# Side chain by side chain: a nanobody against a Photobacterium PRD protein

The target was a PRD domain-containing protein from Photobacterium.

Target sequence: MKERLTLLQQTKVISHEASQATETAIGLIIQQLAISQDNDQFQMAMTHFARAYDRIKNGIPVAEGLDQDILDEIMKDNTYEFVLKLNQAITDKVGLFDVPVAENSFFISNLFSLCQACPTKEEAC

Starting nanobody, numbered sequentially rather than by an antibody scheme: EVQLLESGGGLVQPGGSLRLSCAASGFTDGVLFDYWVRQAPGKGPEWVSTISGKNGNKHYADSVKGRFTISRDNSKNTLYLQMNSLRAEDTAVYYCAKLVDRRHYVPFEYRGQGTLVTVSS

No experiments stand behind these structures or binding outcomes; all are computed predictions.

## 1. Pro107Leu

Pro107Leu sharply weakened predicted binding relative to the starting design. In the binder's CDR3 loop, Pro107 had rested against Thr47 and His48 on a target helix. With leucine there, the nanobody could not be placed reliably on the target.

Proline is compact and restricts the backbone, whereas leucine is longer and leaves the chain more freedom. The mutation may have crowded the helix, loosened the loop, or both. The starting design remained the current lead.

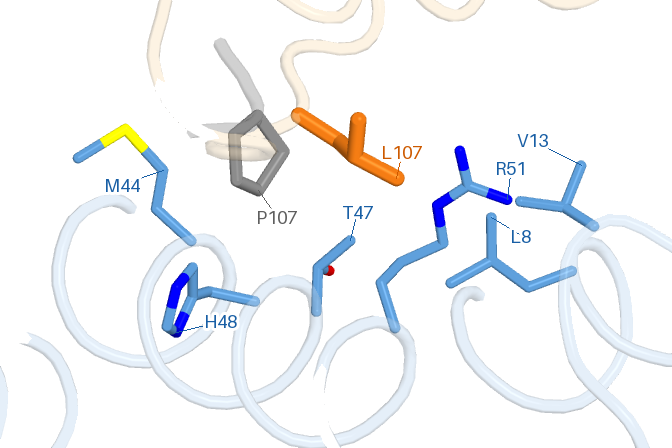
Pro107Leu, with the old side chain in gray, the new one in orange, and target residues Leu8, Val13, Met44, Thr47, His48 and Arg51 in blue. Dashes in these pictures mark polar contacts in a single prediction; the discussion ignores those that don't recur across predictions.

## 2. Ser52Asn

The modelled interface for Ser52Asn was far worse than that of the current lead. Ser52, in the binder's CDR2, had only grazed target Thr11, and the variant gave no trustworthy bound structure.

Asparagine offers more hydrogen-bonding groups than serine but needs more room, which this particular setting may not have provided. So faint an original contact did not explain the size of the drop, and the mutation was set aside.

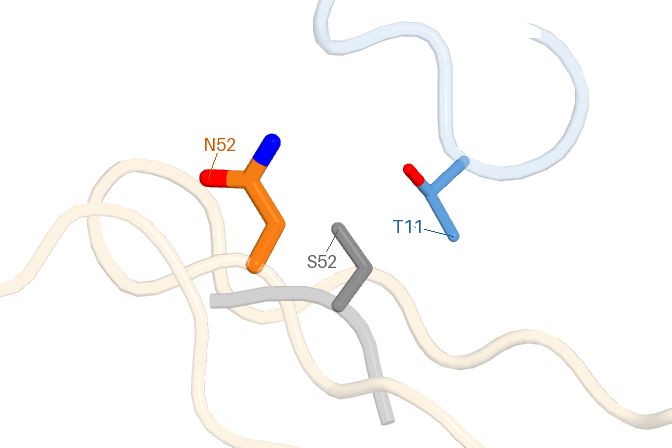
Ser52Asn beside target Thr11.

## 3. Leu32Ile

Leu32Ile was predicted to be detrimental to binding, relative to the current lead. In CDR1, the binder's Leu32 had lain against target Val13 and Arg51. The isoleucine variant's position was too uncertain for its contacts to be read.

The two side chains are equally large and similarly hydrophobic, but isoleucine branches closer to the backbone. The loss therefore suggested that shape mattered at this spot. Leucine stayed.

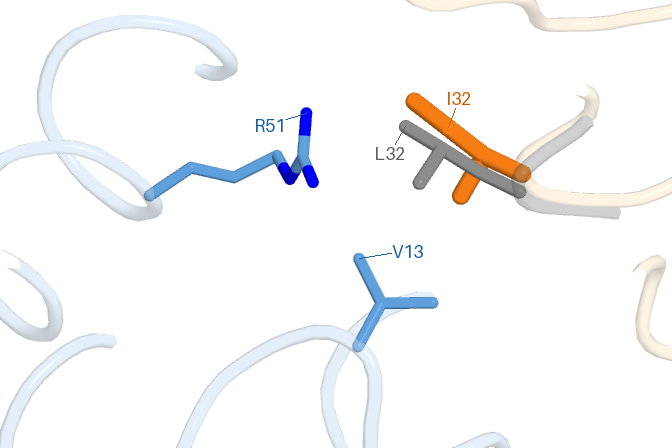
Leu32Ile with target Val13 and Arg51.

## 4. Leu32Gln

Against the current lead, the Leu32Gln variant lost heavily on predicted affinity. No dependable binding arrangement replaced the one in which the binder's Leu32 met target Val13 and Arg51.

Glutamine has roughly leucine's bulk but ends in a polar amide. Valine cannot hydrogen-bond through its side chain, and neither can the hydrocarbon stem of arginine, so the amide may have had to shed water for little return. The lead was unchanged.

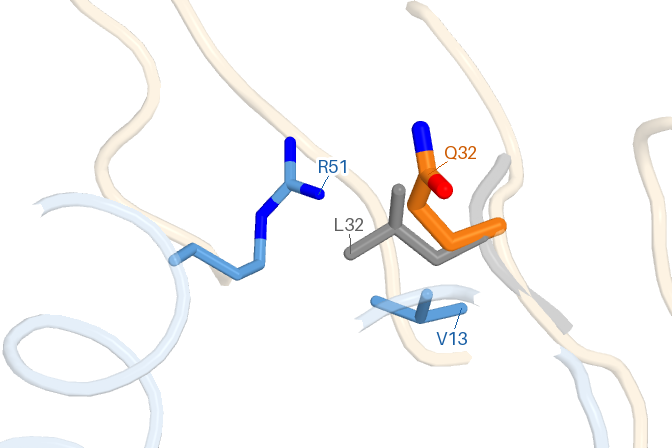
Leu32Gln laid onto the earlier design's pose, with target Val13 and Arg51.

## 5. His59Gln

Honestly, the His59Gln mutant looked like a big step backward in the predictions. His59 in the binder's CDR2 had leaned on target Gln10, and without it the complex could not be modelled with confidence.

Glutamine can mimic some of histidine's hydrogen bonds, but it lacks the flat, rigid ring. That ring was plausibly a better surface to lay against this target helix. His59 was retained.

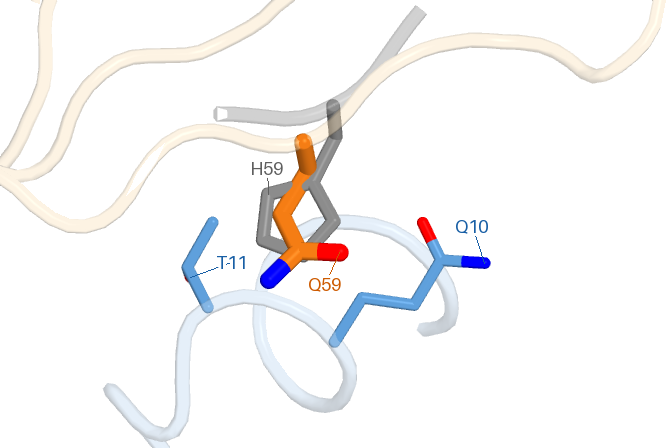
His59Gln near target Gln10 and Thr11.

## 6. Phe108Leu

Phe108Leu greatly weakened computed binding. The binder's Phe108, in CDR3, had made only glancing contact with target Met44, yet the leucine variant had no convincing placement.

The direct contact did not account for this result. One possibility is that the aromatic ring supported CDR3 from within the nanobody, positioning its neighbours Pro107 and Glu109. The lead kept its phenylalanine.

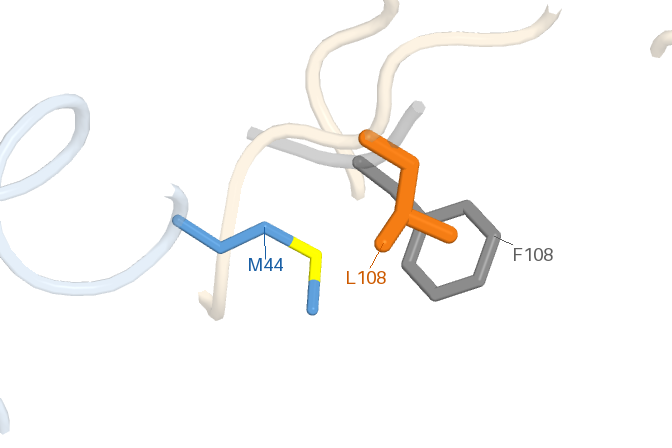
Phe108Leu next to target Met44.

## 7. Leu99Asp

With Leu99Asp, the predicted interface fell far below that of the current lead. Leu99, near the start of the binder's CDR3, had made a hydrophobic contact with target Met44. Where the aspartate variant would sit was unresolved.

Aspartate is shorter than leucine and carries a charge that is costly to bury. It probably took away methionine's nonpolar partner and left a carboxylate in an unsuitable setting. The mutation was dropped.

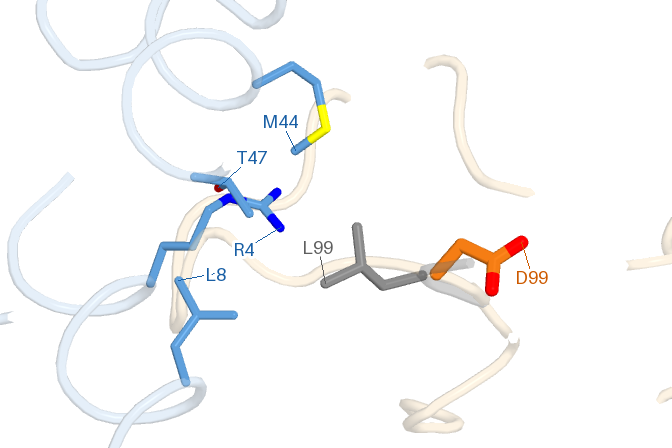
Leu99Asp superimposed on the earlier design's pose, with target Arg4, Leu8, Met44 and Thr47.

## 8. Phe33Val

Phe33Val was predicted to benefit binding, relative to the current lead. In CDR1, the binder's Phe33 had touched target Leu7, Leu8, Thr11 and Val13. The smaller valine kept the contact with Leu7, and nearby the binder's Tyr35 gained a hydrogen bond to target Arg4.

A side chain can touch many residues and still fit poorly. The ring may have held the two surfaces slightly apart, while valine stayed hydrophobic and let its neighbours settle. This variant became the current lead.

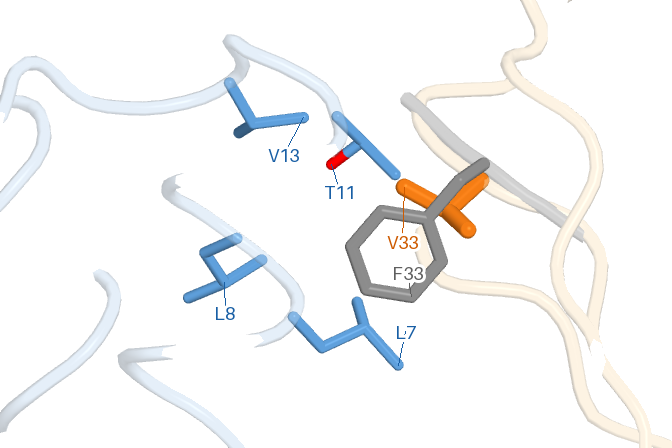
Phe33Val with target Leu7, Leu8, Thr11 and Val13.

## 9. Asp101Glu

Against the lead carrying Val33, the Asp101Glu variant won on predicted affinity. Both acids at this CDR3 position formed a salt bridge with target Arg51, but contacts shifted elsewhere. The binder's His59 now met target Thr11, its Tyr105 met target Arg55, and its Pro107 met target Met44. In exchange, binder Tyr35 lost its hydrogen bond to target Arg4, and binder Val106 came away from target His48.

Glutamate carries the same charge one carbon farther out. That reach may have preserved the salt bridge while allowing the loop to sit more comfortably. Glu101 joined Val33 in the current lead.

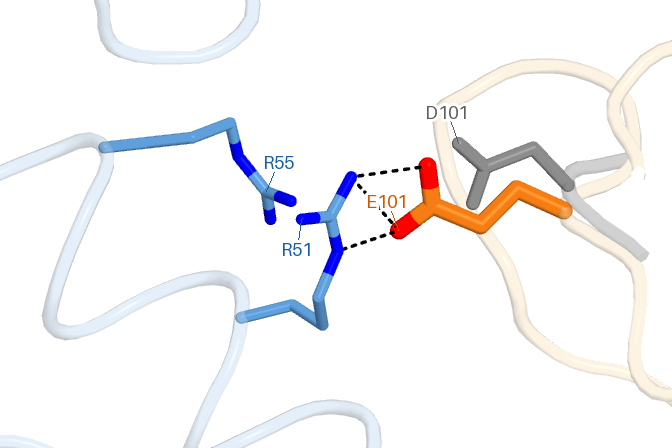
Asp101Glu with target Arg51 and Arg55.

## 10. Leu32Phe

The Leu32Phe mutant looked like a major setback for modelled binding. The binder's leucine had fitted against target Val13 and Arg51, whereas phenylalanine left the docking uncertain.

The ring kept the position hydrophobic but was probably too bulky. Together with the isoleucine and glutamine variants, this pointed to a site sensitive to size, branching and polarity alike. Leu32 stayed in place.

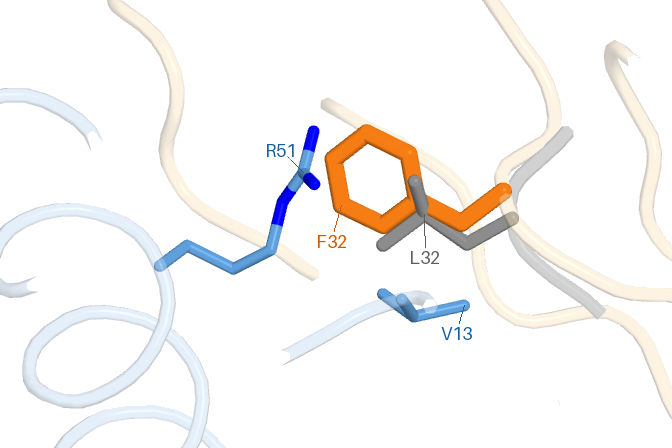
Leu32Phe alongside target Val13 and Arg51.

## 11. Glu109Asp

Glu109Asp severely weakened predicted binding. Like the glutamate it replaced in CDR3, aspartate formed a salt bridge with target Arg4 and touched target Met44. The losses came elsewhere: binder Val33 and Thr50 parted from target Leu7, and binder His59 from target Thr11.

Holding the salt bridge with a shorter side chain may have shifted the nanobody enough to loosen CDR1 and CDR2. An interaction can survive a mutation at the expense of others some distance away. Glu109 was kept.

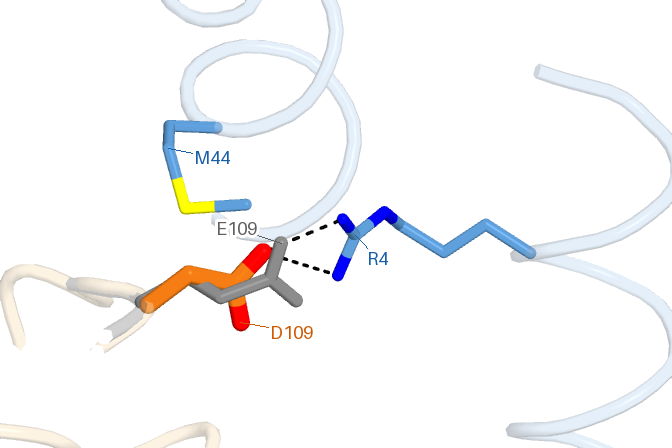
Glu109Asp with target Arg4 and Met44.

## 12. Glu101Trp

The computed interface for Glu101Trp was much poorer than the current lead's. The binder's Glu101 had paired with target Arg51, and the tryptophan variant yielded no reliable complex.

Tryptophan can stack against arginine, but it cannot supply a negative charge and it needs far more space. Since both aspartate and glutamate had formed the salt bridge, an acid seemed the natural partner for this basic patch. The lead held.

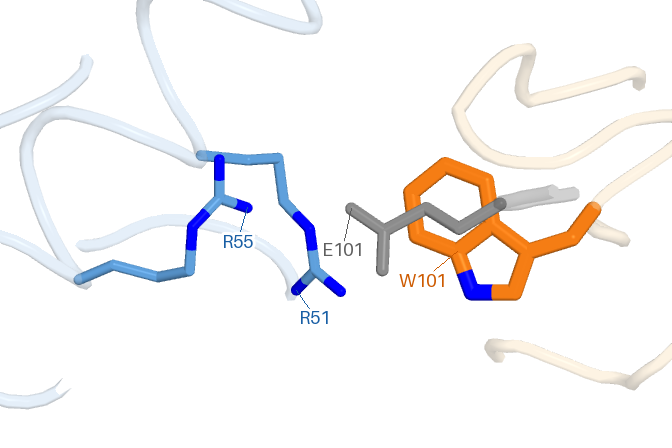
Glu101Trp near target Arg51 and Arg55.

## 13. Pro107Phe

Pro107Phe was predicted to be highly detrimental to binding. In the current lead, the binder's Pro107 nestled against target Met44, Thr47 and His48. With phenylalanine, no clear binding mode emerged.

Both larger hydrophobic replacements had now fared badly here, so extra nonpolar surface appeared to be no substitute for proline. Neither variant separated the value of its small size from that of its rigid backbone. Proline remained.

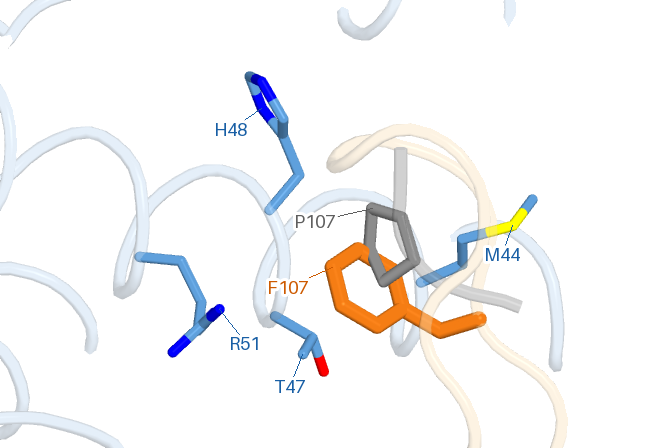
Pro107Phe with target Met44, Thr47, His48 and Arg51.

## 14. Glu109Arg

Against the current lead, the Glu109Arg variant lost by a wide margin on expected affinity. The binder's Glu109 had paired with target Arg4 and lain against target Met44, while the arginine variant could not be positioned with any certainty.

Reversing the charge likely turned attraction to Arg4 into repulsion. Read alongside Glu109Asp, this suggested that the position needed both a negative charge and glutamate's length. The mutation was not carried forward.

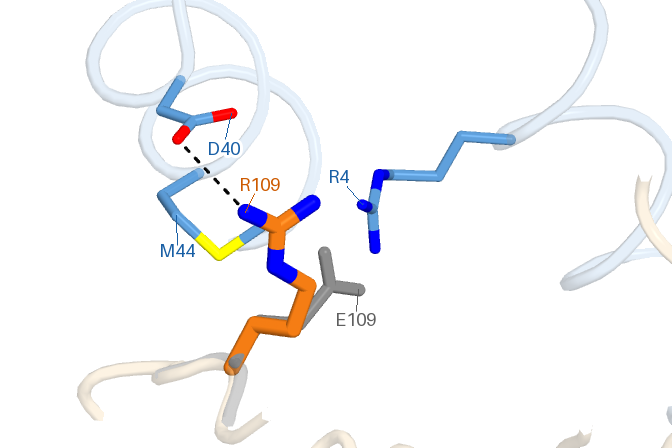
Glu109Arg with target Arg4, Asp40 and Met44.

## 15. Ser52Asn

Made on the lead carrying Val33 and Glu101, the Ser52Asn mutant looked like an improvement in predicted binding. Where serine had merely brushed target Thr11, asparagine formed a hydrogen bond to its backbone. More of the binder's CDR2 joined in: Asn55 also bonded to the Thr11 backbone, and Asn57 settled against the same residue. Binder Tyr35 regained its hydrogen bond to target Arg4.

There were costs, as binder Val33 lost contact with target Leu7 and Thr11, and binder His59 lost a hydrogen bond to the backbone of target Gln10.

The same mutation had fared far worse on the starting design. Phe33Val, Asp101Glu or the pair evidently changed what position 52 could accept. Removing the Phe33 ring from beside target Thr11 may have made room, although no variant isolated that effect. Asn52 was carried forward.

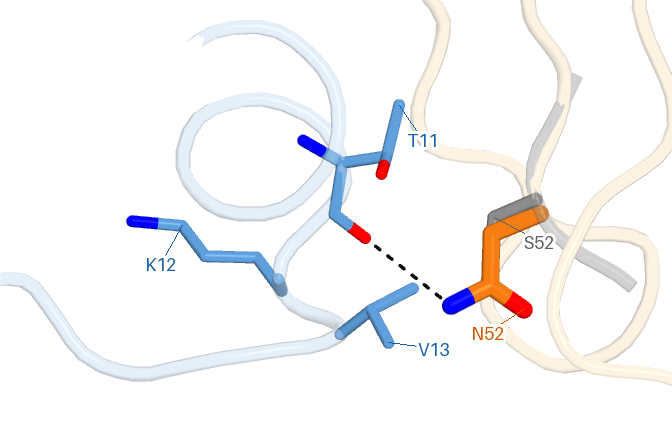
Ser52Asn with target Thr11, Lys12 and Val13.

## The best design and what this target wants

The best design combined Phe33Val, Ser52Asn and Asp101Glu. It was predicted to bind far better than the start, and its interface was modelled with confidence.

Final sequence: EVQLLESGGGLVQPGGSLRLSCAASGFTDGVLVDYWVRQAPGKGPEWVSTINGKNGNKHYADSVKGRFTISRDNSKNTLYLQMNSLRAEDTAVYYCAKLVERRHYVPFEYRGQGTLVTVSS

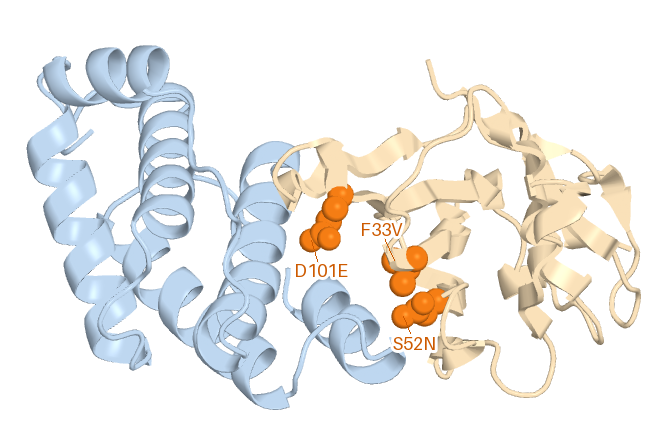
The whole final complex, with the target in pale blue, the binder in pale orange and the side chains that differ from the start as orange spheres.

The predictions favored acids with enough reach to meet the target's arginines. In the final model, binder Glu101 paired with target Arg51 and Arg55, and binder Glu109 with target Arg4. Glutamate outranked aspartate at both positions.

They also favored closely fitted packing: binder Leu32 against target Val13 and Arg51, binder Leu99 against target Met44, and binder Pro107 against target Thr47 and His48. The binder's His59 ring, lying on target Leu7 and Gln10, was worth keeping, as was its Phe108 despite little direct contact. Binder Trp47, His104 and Tyr105 also lined the interface but were never varied.

Around target Thr11, the preferred combination was a small hydrophobic residue at binder position 33 and an amide at 52 that could reach the target backbone. That asparagine helped only in the design that already had Val33 and Glu101, so a rejected mutation can merit another look once its surroundings change.

The changes to avoid in the binder, according to the predictions, were added bulk at 32 or 107, altered branching or polarity at 32, an acid at 99, loss of the ring at 59 or 108, a large aromatic in place of the acid at 101, and a shorter or positively charged side chain at 109.